# Editing a nanobody against LYR motif-containing protein 2

The target, LYR motif-containing protein 2 from Bdelloidea, possibly a single domain: MNQLSLKHFIVRSQVVALYRDIMRTLLKIDDQDYRKEMREWARTEFNRCRKLTDLGEIRTQVALGRRHLNELKLTMQMAS

The starting nanobody: EVQLVESGGGLVQAGGSLRLSCVASGITISDNWMAWYRQPPGNERDWVATIFDGITDYADSVKGRFTVSRDNAKNTLYLQMNSLEPEDTATYYCWDDKYDIWGQGTLVTVSS

In silico complex, binder last:
């Protein structure tokens, strides 16, 4: 694997890792309708990110997604 | 009628292997977010593994030993459990998120 292919592999692996973490978090949502809404949103964003080809844009979307996930986790902890 | 039915549980010695099946009827599972959970005796249900969009994910306690897979032609979800430990003793449940339904469970007992 050349250096460019390695960078693409690493960045795409980060998208998958983020998606896994989002889905684990959504498993904890008790409200079925809210969980379904959030799951469909997450799937749509994941599929959009998989179609992106610019590494900088993908990295930006992963960083934004991590921030949003952390905010969701804090909200769920405060509401519990 | 919509249901999930688990099978393949039983008694096995530590270090052994079992393959659990979850057969769906009345629904198609091919792209659904599905999971395996387990409930050890006297404890709450714990998440074990998920499968969605060609992605699998595992609880740390089973990673590397358990593999979730799906056979769309048979409308069946599988859990391959290797290197079983006594701590894996539990009733195992299949769950489908799209329909929010659970199976009845299949008991796995791992003896030392």
């Amino acid at each position: 694997m050349n250096q460019l292919s390695l960078k693409h592999f690493i960045v795409r692996s980060q998208v998958v890792a983020l998606y896994r973490d989002i889905m684990r978090t959504l498993l904890k949502i008790d409200d079925q309708d809210y969980r379904k809404e959030m799951r469909e949103w997450a799937r749509t964003e994941f599929n959009r990110c998989r179609k992106l080809t610019d590494l900088g844009e993908i990295r930006t979307q992963v960083a934004l997604g991590r921030r949003h996930l952390n905010e969701l986790k804090l909200t769920m902890q405060m509401a519990s | 009628e919509v249901q999930l039915v688990e099978s393949g549980g039983g008694l096995v010695q530590a270090g052994g292997s079992l393959r659990l099946s979850c057969v769906a009827s009345g629904i198609t599972i091919s792209d659904n977010w599905m999971a395996w959970y387990r409930q050890p005796p006297g404890n709450e249900r714990d998440w074990v593994a998920t499968i969605f969009d060609g992605i699998t994910d595992y609880a740390d306690s089973v990673k590397g030993r358990f593999t979730v897979s799906r056979d769309n032609a048979k409308n069946t979800l599988y859990l391959q459990m290797n290197s079983l430990e006594p701590e894996d003793t539990a009733t195992y449940y299949c769950w489908d998120d799209k329909y929010d339904i659970w199976g009845q469970g299949t008991l796995v007992t791992v003896s030392s």

The site is helical, with the target's hydrophobic Tyr19, Met23, Leu26, Leu27 and Phe46 set among Arg20, Arg24, Arg35, Arg39 and Arg43. The binder meets it with its three CDR loops and framework residue Trp47. Numbering is sequential along each chain, rather than by an antibody scheme.

All structures and binding changes here are computed predictions, not laboratory measurements. The starting nanobody is our first lead.

## Round 1: Thr56Val/Lys98Glu

Q: How is the Thr56Val/Lys98Glu variant predicted to bind compared with the current lead?

A: Far more weakly. In the lead, the binder's Thr56 (CDR2) hydrogen-bonds through its backbone to the target's Arg20, and Lys98 (CDR3) grazes Arg39. The variant cannot be placed reliably, so contacts offer no explanation.

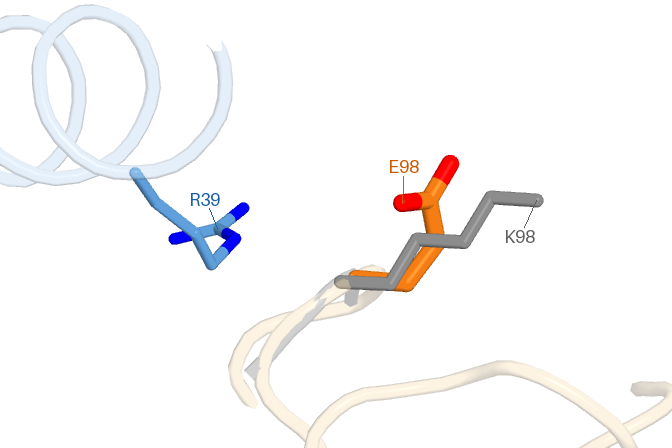
Lys98Glu overlaid on the earlier pose near Arg39, with the old side chain gray, the new one orange and target residues blue. Dashes in these pictures mark polar contacts in a single prediction; the description keeps to bonds found in a majority of the models.

## Round 2: Asp53Ile/Asp100Lys

Q: Would Asp53Ile/Asp100Lys be a gain or a loss for binding?

A: A large predicted loss, with an uncertain pose. The binder gives up salt bridges from Asp53 (CDR2) to the target's Arg43 and from Asp100 (CDR3) to Arg35, which may be costly on so positive a surface.

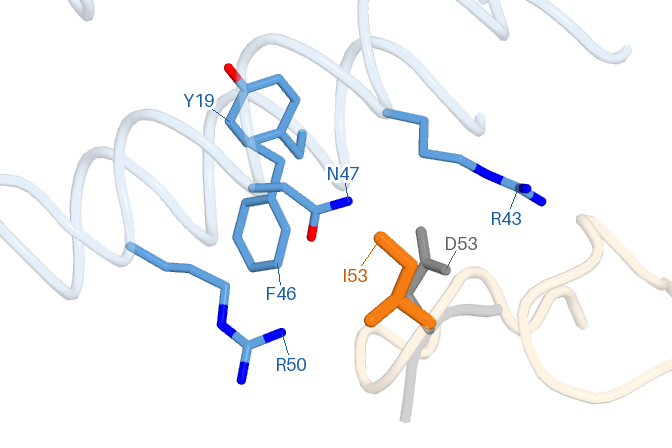
Asp53Ile near the target's Tyr19, Arg43 and Phe46.

## Round 3: Phe52Leu/Asp53Pro/Asp57Tyr/Asp100Lys

Q: Would this four-edit variant be a stronger or a weaker candidate?

A: Much weaker, the model suggests, and no dependable pose emerges. Besides the same two bridges, it removes the binder's Asp57 (CDR2) bridge to the target's Arg24, and the Phe52 (CDR2) ring lying against Tyr19 and Met23. No single edit can be blamed.

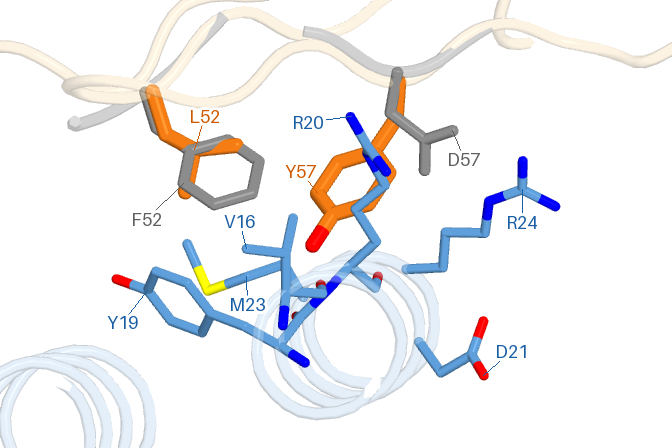
Asp57Tyr and Phe52Leu overlaid on the earlier pose near the target's Tyr19, Arg20, Met23 and Arg24.

## Round 4: Asp53Ile/Thr56Val/Lys98Glu/Asp100Lys

Q: How does binding compare when these four edits come together?

A: It is predicted to be tighter, and this becomes the current lead. The binder's Ile53 trades a salt bridge for packing against the target's Arg43 and Phe46, while Glu98 bridges to Arg39 and Arg43, despite nearby Glu40. Val56 keeps the backbone bond to Arg20. Lys100 hydrogen-bonds to Gln32, though close to positive Arg35 and Arg39.

These are the two pairs that lost separately. Perhaps Glu98 takes over the pairing with Arg43, freeing position 53 to be hydrophobic.

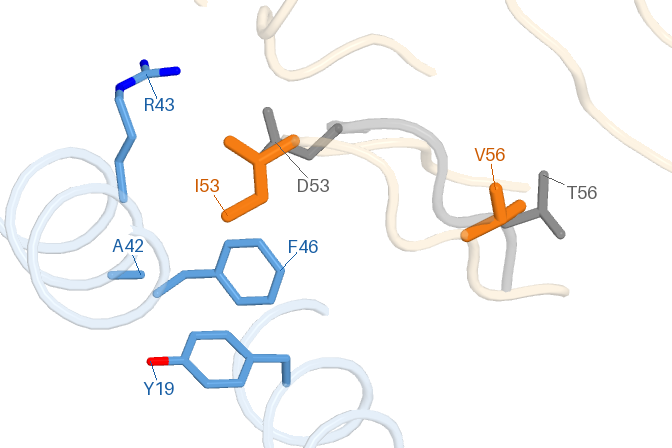
Asp53Ile and Thr56Val with the target's Tyr19, Ala42, Arg43 and Phe46.

## Round 5: Trp33Leu/Val56Thr/Glu98Lys/Lys100Asp

Q: Is Trp33Leu/Val56Thr/Glu98Lys/Lys100Asp a gain or a loss?

A: A large computed loss. The binder's Trp33 (CDR1) spans the target's Met23, Leu26, Leu27 and Arg39, whereas the smaller leucine reaches only Arg39. Lys98 forfeits both salt bridges, while Thr56 and Asp100 keep hydrogen bonds to Arg20 and Gln32. Lost packing and lost charge pairing probably both matter.

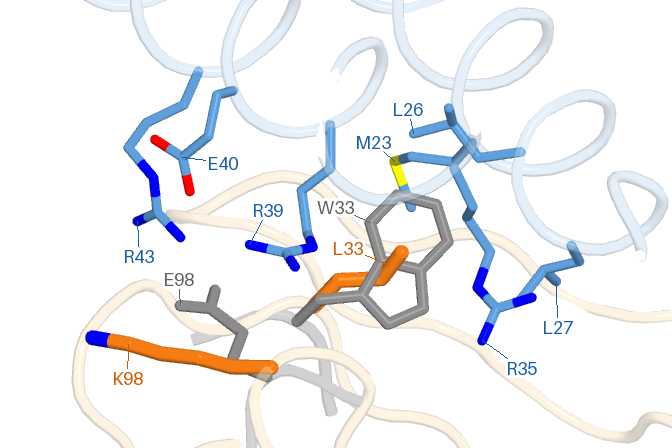
Trp33Leu and Glu98Lys near the target's Met23, Leu26, Leu27, Arg39 and Arg43.

## Round 6: Asp31Glu/Asp57Glu

Q: Does Asp31Glu/Asp57Glu make a stronger or a weaker candidate?

A: A far weaker one in prediction, without a trustworthy pose. In the lead, the binder's Asp31 (CDR1) makes a backbone hydrogen bond to the target's Arg43, and Asp57 rests against Arg20 and bridges to Arg24. Both edits preserve charge, so side-chain length may matter at one or both positions.

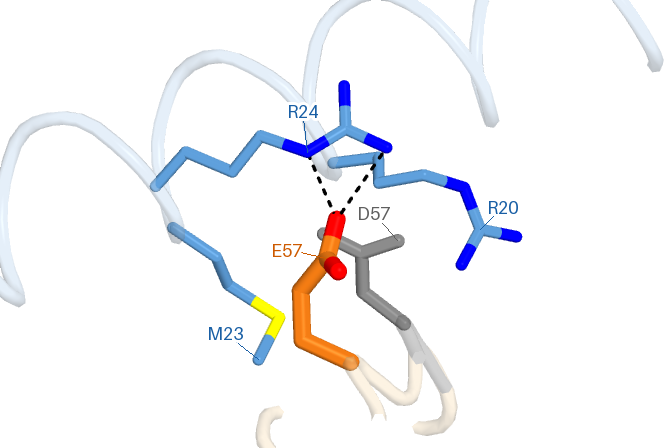
Asp57Glu near the target's Arg20, Met23 and Arg24.

## Round 7: Asn32Ser/Tyr58Val

Q: How should Asn32Ser/Tyr58Val bind relative to the current lead?

A: More tightly, by prediction, and both edits carry forward. The binder's Asn32 (CDR1) only brushed the target's Arg43, and serine makes no lasting contact. Val58 (CDR2) keeps the backbone bond to Arg24, which needs no aromatic ring. The contacts do not explain the improvement.

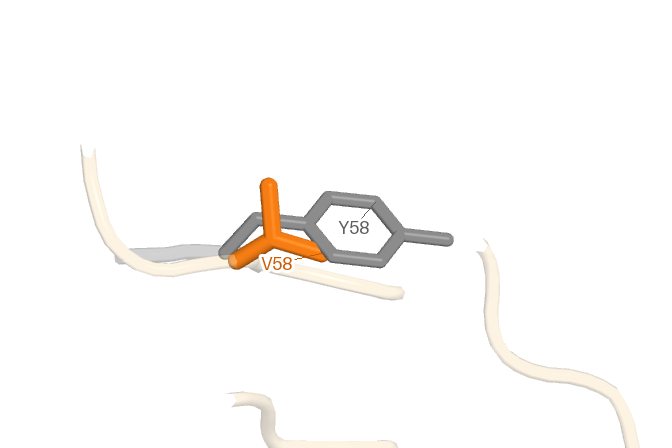
Tyr58Val, with no target residue close enough to draw.

## Round 8: Phe52Tyr/Asp57Tyr

Q: Would Phe52Tyr/Asp57Tyr bring a gain or a loss?

A: A large modelled loss, leaving the pose unresolved. The binder's Phe52 now lies against the target's Met23, Arg39 and Arg43, where an added hydroxyl may fit poorly. Tyrosine at 57 also removes the charge that pairs with Arg24.

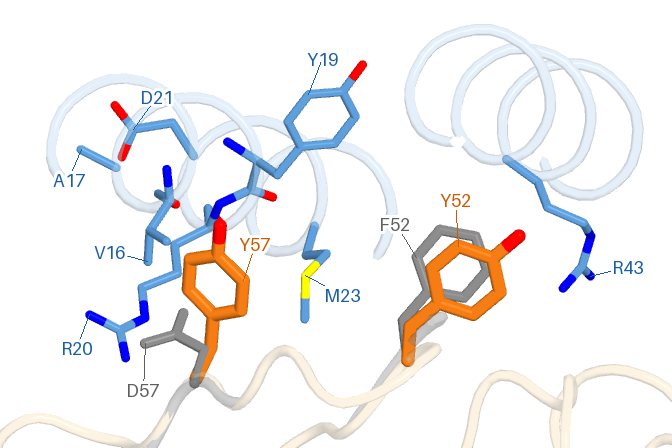
Phe52Tyr and Asp57Tyr overlaid on the earlier pose near the target's Arg20, Met23 and Arg43.

## Round 9: Asp31Ser/Asp57Gly

Q: Is Asp31Ser/Asp57Gly a stronger or a weaker candidate?

A: Far weaker, the prediction says, with no reliable placement. Serine could in principle keep the binder's backbone bond to the target's Arg43, but glycine has no side chain to offer Arg20 or Arg24, making it the likelier cause.

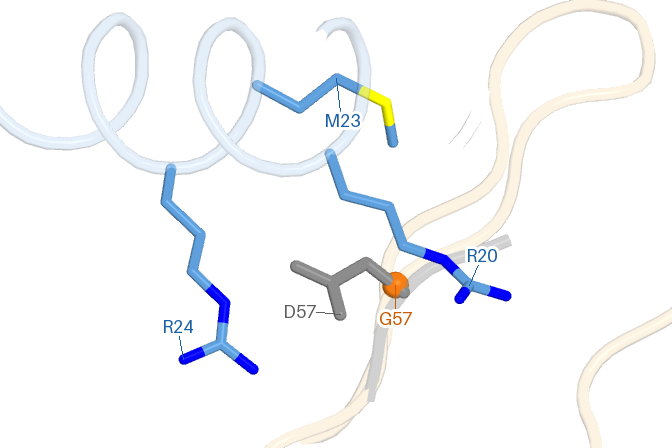
Asp57Gly overlaid on the earlier pose near the target's Arg20, Met23 and Arg24.

## Round 10: Phe52Met/Val58Gln

Q: How does Phe52Met/Val58Gln compare with the current lead?

A: It is expected to bind more weakly. The binder's Met52 still touches the target's Met23 but loses Arg39 and Arg43, while Trp33 and Thr50 (CDR2) slip off Met23. Gln58 retains the backbone bond to Arg24, so the missing flat ring seems the better explanation.

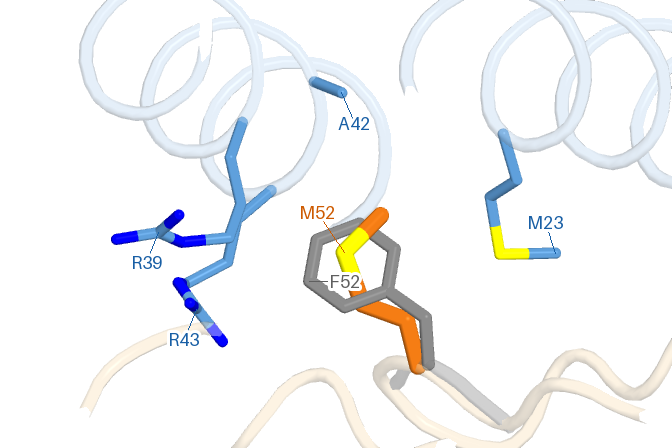
Phe52Met near the target's Met23, Arg39, Ala42 and Arg43.

## Round 11: Trp33Leu/Ile53Asp/Val58Tyr/Glu98Gln

Q: Does Trp33Leu/Ile53Asp/Val58Tyr/Glu98Gln amount to a gain or a loss?

A: A large predicted loss, with no credible pose. The binder loses its broad Trp33 ring, the isoleucine against the target's Phe46, and the charge that pairs with Arg39 and Arg43. Tyr58 also returns, and the effects cannot be separated.

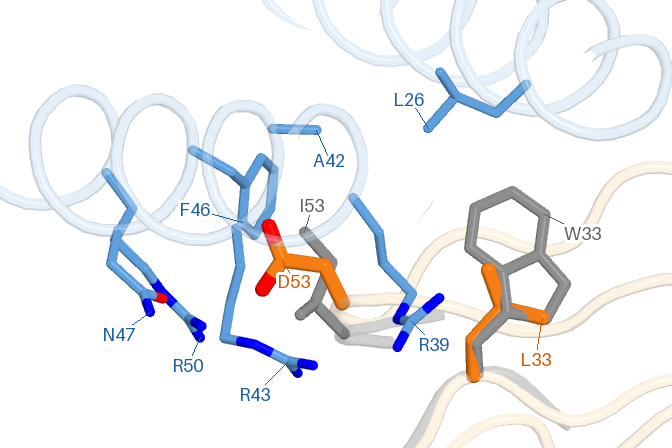
Trp33Leu and Ile53Asp overlaid on the earlier pose near the target's Leu26, Arg39, Arg43 and Phe46.

## Round 12: Ser30Lys/Gly54Ala

Q: Would Ser30Lys/Gly54Ala be a stronger or a weaker candidate?

A: Much stronger in the model, and it becomes the current lead. Neither binder position, 30 in CDR1 or 54 in CDR2, holds a steady target contact before or after. Elsewhere, Trp33 gains the target's Arg35, Thr50 moves from Met23 to Leu27, and Phe52 gains Ala42, while Ile55 and Asp57 each shed some packing. Alanine may stiffen the loop, but the contacts leave the cause open.

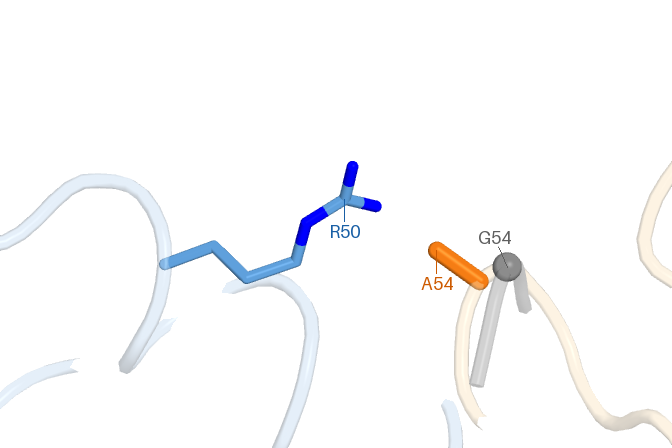
Gly54Ala near the target's Arg50.

## Round 13: Phe52Tyr/Ile53Asp

Q: What binding is expected of Phe52Tyr/Ile53Asp against the current lead?

A: Far weaker binding. The binder's Tyr52 loses the target's Ala42, and Asp53 bridges to Arg43 but abandons Phe46. Asp31 also loses its backbone bond. Glu98 adds bridges to Lys36 and Arg39, yet extra charge pairs apparently cannot replace the hydrophobic fit.

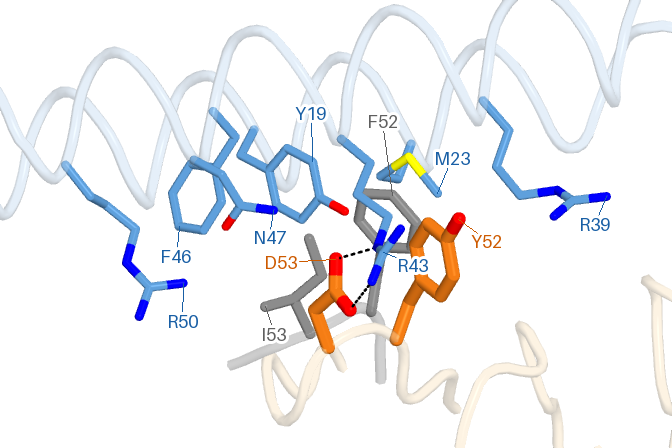
Phe52Tyr and Ile53Asp near the target's Met23, Arg39, Arg43 and Phe46.

## Round 14: Phe52Trp/Asp97Glu

Q: Would Phe52Trp/Asp97Glu count as a gain or a loss?

A: A large computed loss. The binder's Trp52 touches the same target residues as phenylalanine. Glu97 (CDR3) keeps the bridges to Arg35 and Arg39 but loses the backbone bond to Arg39, and packing shifts around Trp33, Trp47 and Thr50. The larger side chains may nudge the binder out of its fit.

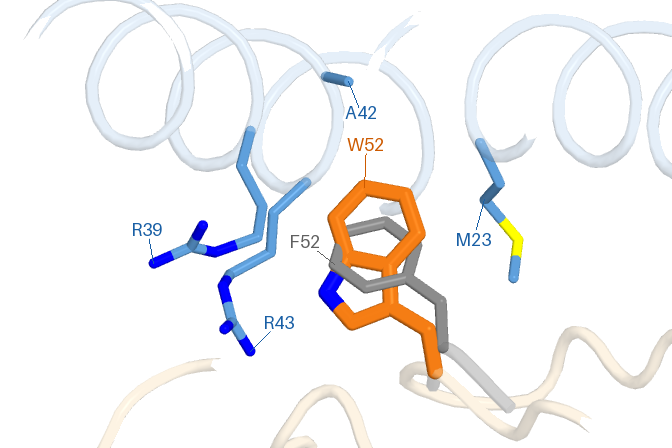
Phe52Trp near the target's Met23, Arg39, Ala42 and Arg43.

## Round 15: Asp31Pro/Phe52Trp

Q: Is the Asp31Pro/Phe52Trp variant stronger or weaker as a candidate?

A: Much weaker, as modelled, and its placement is uncertain. Proline constrains the binder's backbone where it bonds to the target's Arg43, and tryptophan may crowd the space beside Met23 and Ala42.

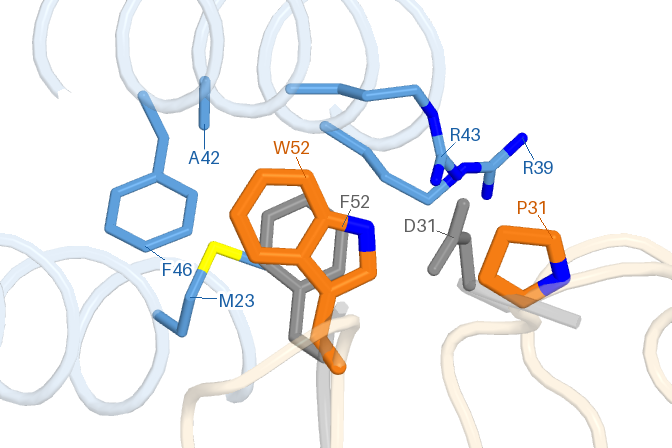
Phe52Trp and Asp31Pro overlaid on the earlier pose near the target's Met23, Ala42 and Arg43.

## Round 16: Ile53Leu/Asp57Gln

Q: How does Ile53Leu/Asp57Gln bind beside the current lead?

A: Far more weakly, by prediction, with no settled pose. Leucine changes the shape the binder presents to the target's Arg43 and Phe46, and neutral glutamine cannot form the salt bridge to Arg24. Either could contribute.

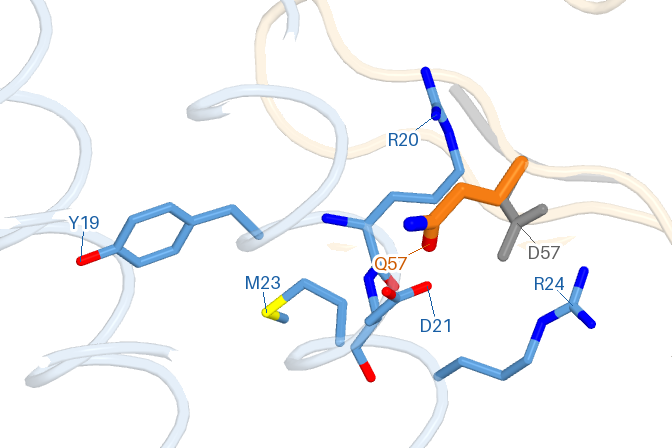
Asp57Gln overlaid on the earlier pose near the target's Arg20, Met23 and Arg24.

## What this target wants from a binder

The best design comes from round 12 and is predicted to bind far better than the start, with a confidently modelled interface. It carries Ser30Lys/Asn32Ser/Asp53Ile/Gly54Ala/Thr56Val/Tyr58Val/Lys98Glu/Asp100Lys.

Its sequence: EVQLVESGGGLVQAGGSLRLSCVASGITIKDSWMAWYRQPPGNERDWVATIFIAIVDVADSVKGRFTVSRDNAKNTLYLQMNSLEPEDTATYYCWDDEYKIWGQGTLVTVSS

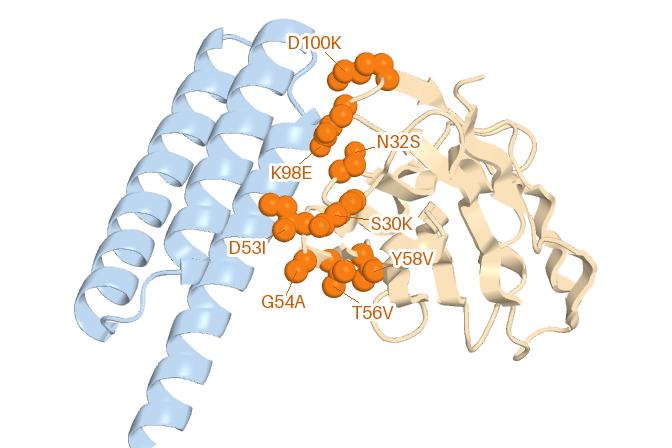
The final complex, with the target pale blue, the binder pale orange and side chains that differ from the start as orange spheres.

The predictions favor a hydrophobic center on the binder: Trp33 over the target's Met23, Leu26 and Leu27, Trp47 and Thr50 at Leu27, Phe52 between Met23 and Arg43, and Ile53 and Ile55 against Phe46. Around it they favor acids facing arginines: Asp57 and framework Asp60 at Arg24, Asp97 at Arg35 and Arg39, and Glu98 at Arg43. Binder positions 31, 56 and 58 hydrogen-bond through the backbone, and Lys100 bonds to Gln32.

They argue against shrinking Trp33 or replacing Phe52, Asp57 or Asp31, even conservatively, although those edits never came alone. They also favor judging edits in combination, since Ile53 and Glu98 helped as part of a set whose halves each lost, and against overlooking loop positions such as 30 and 54 that make no steady contact.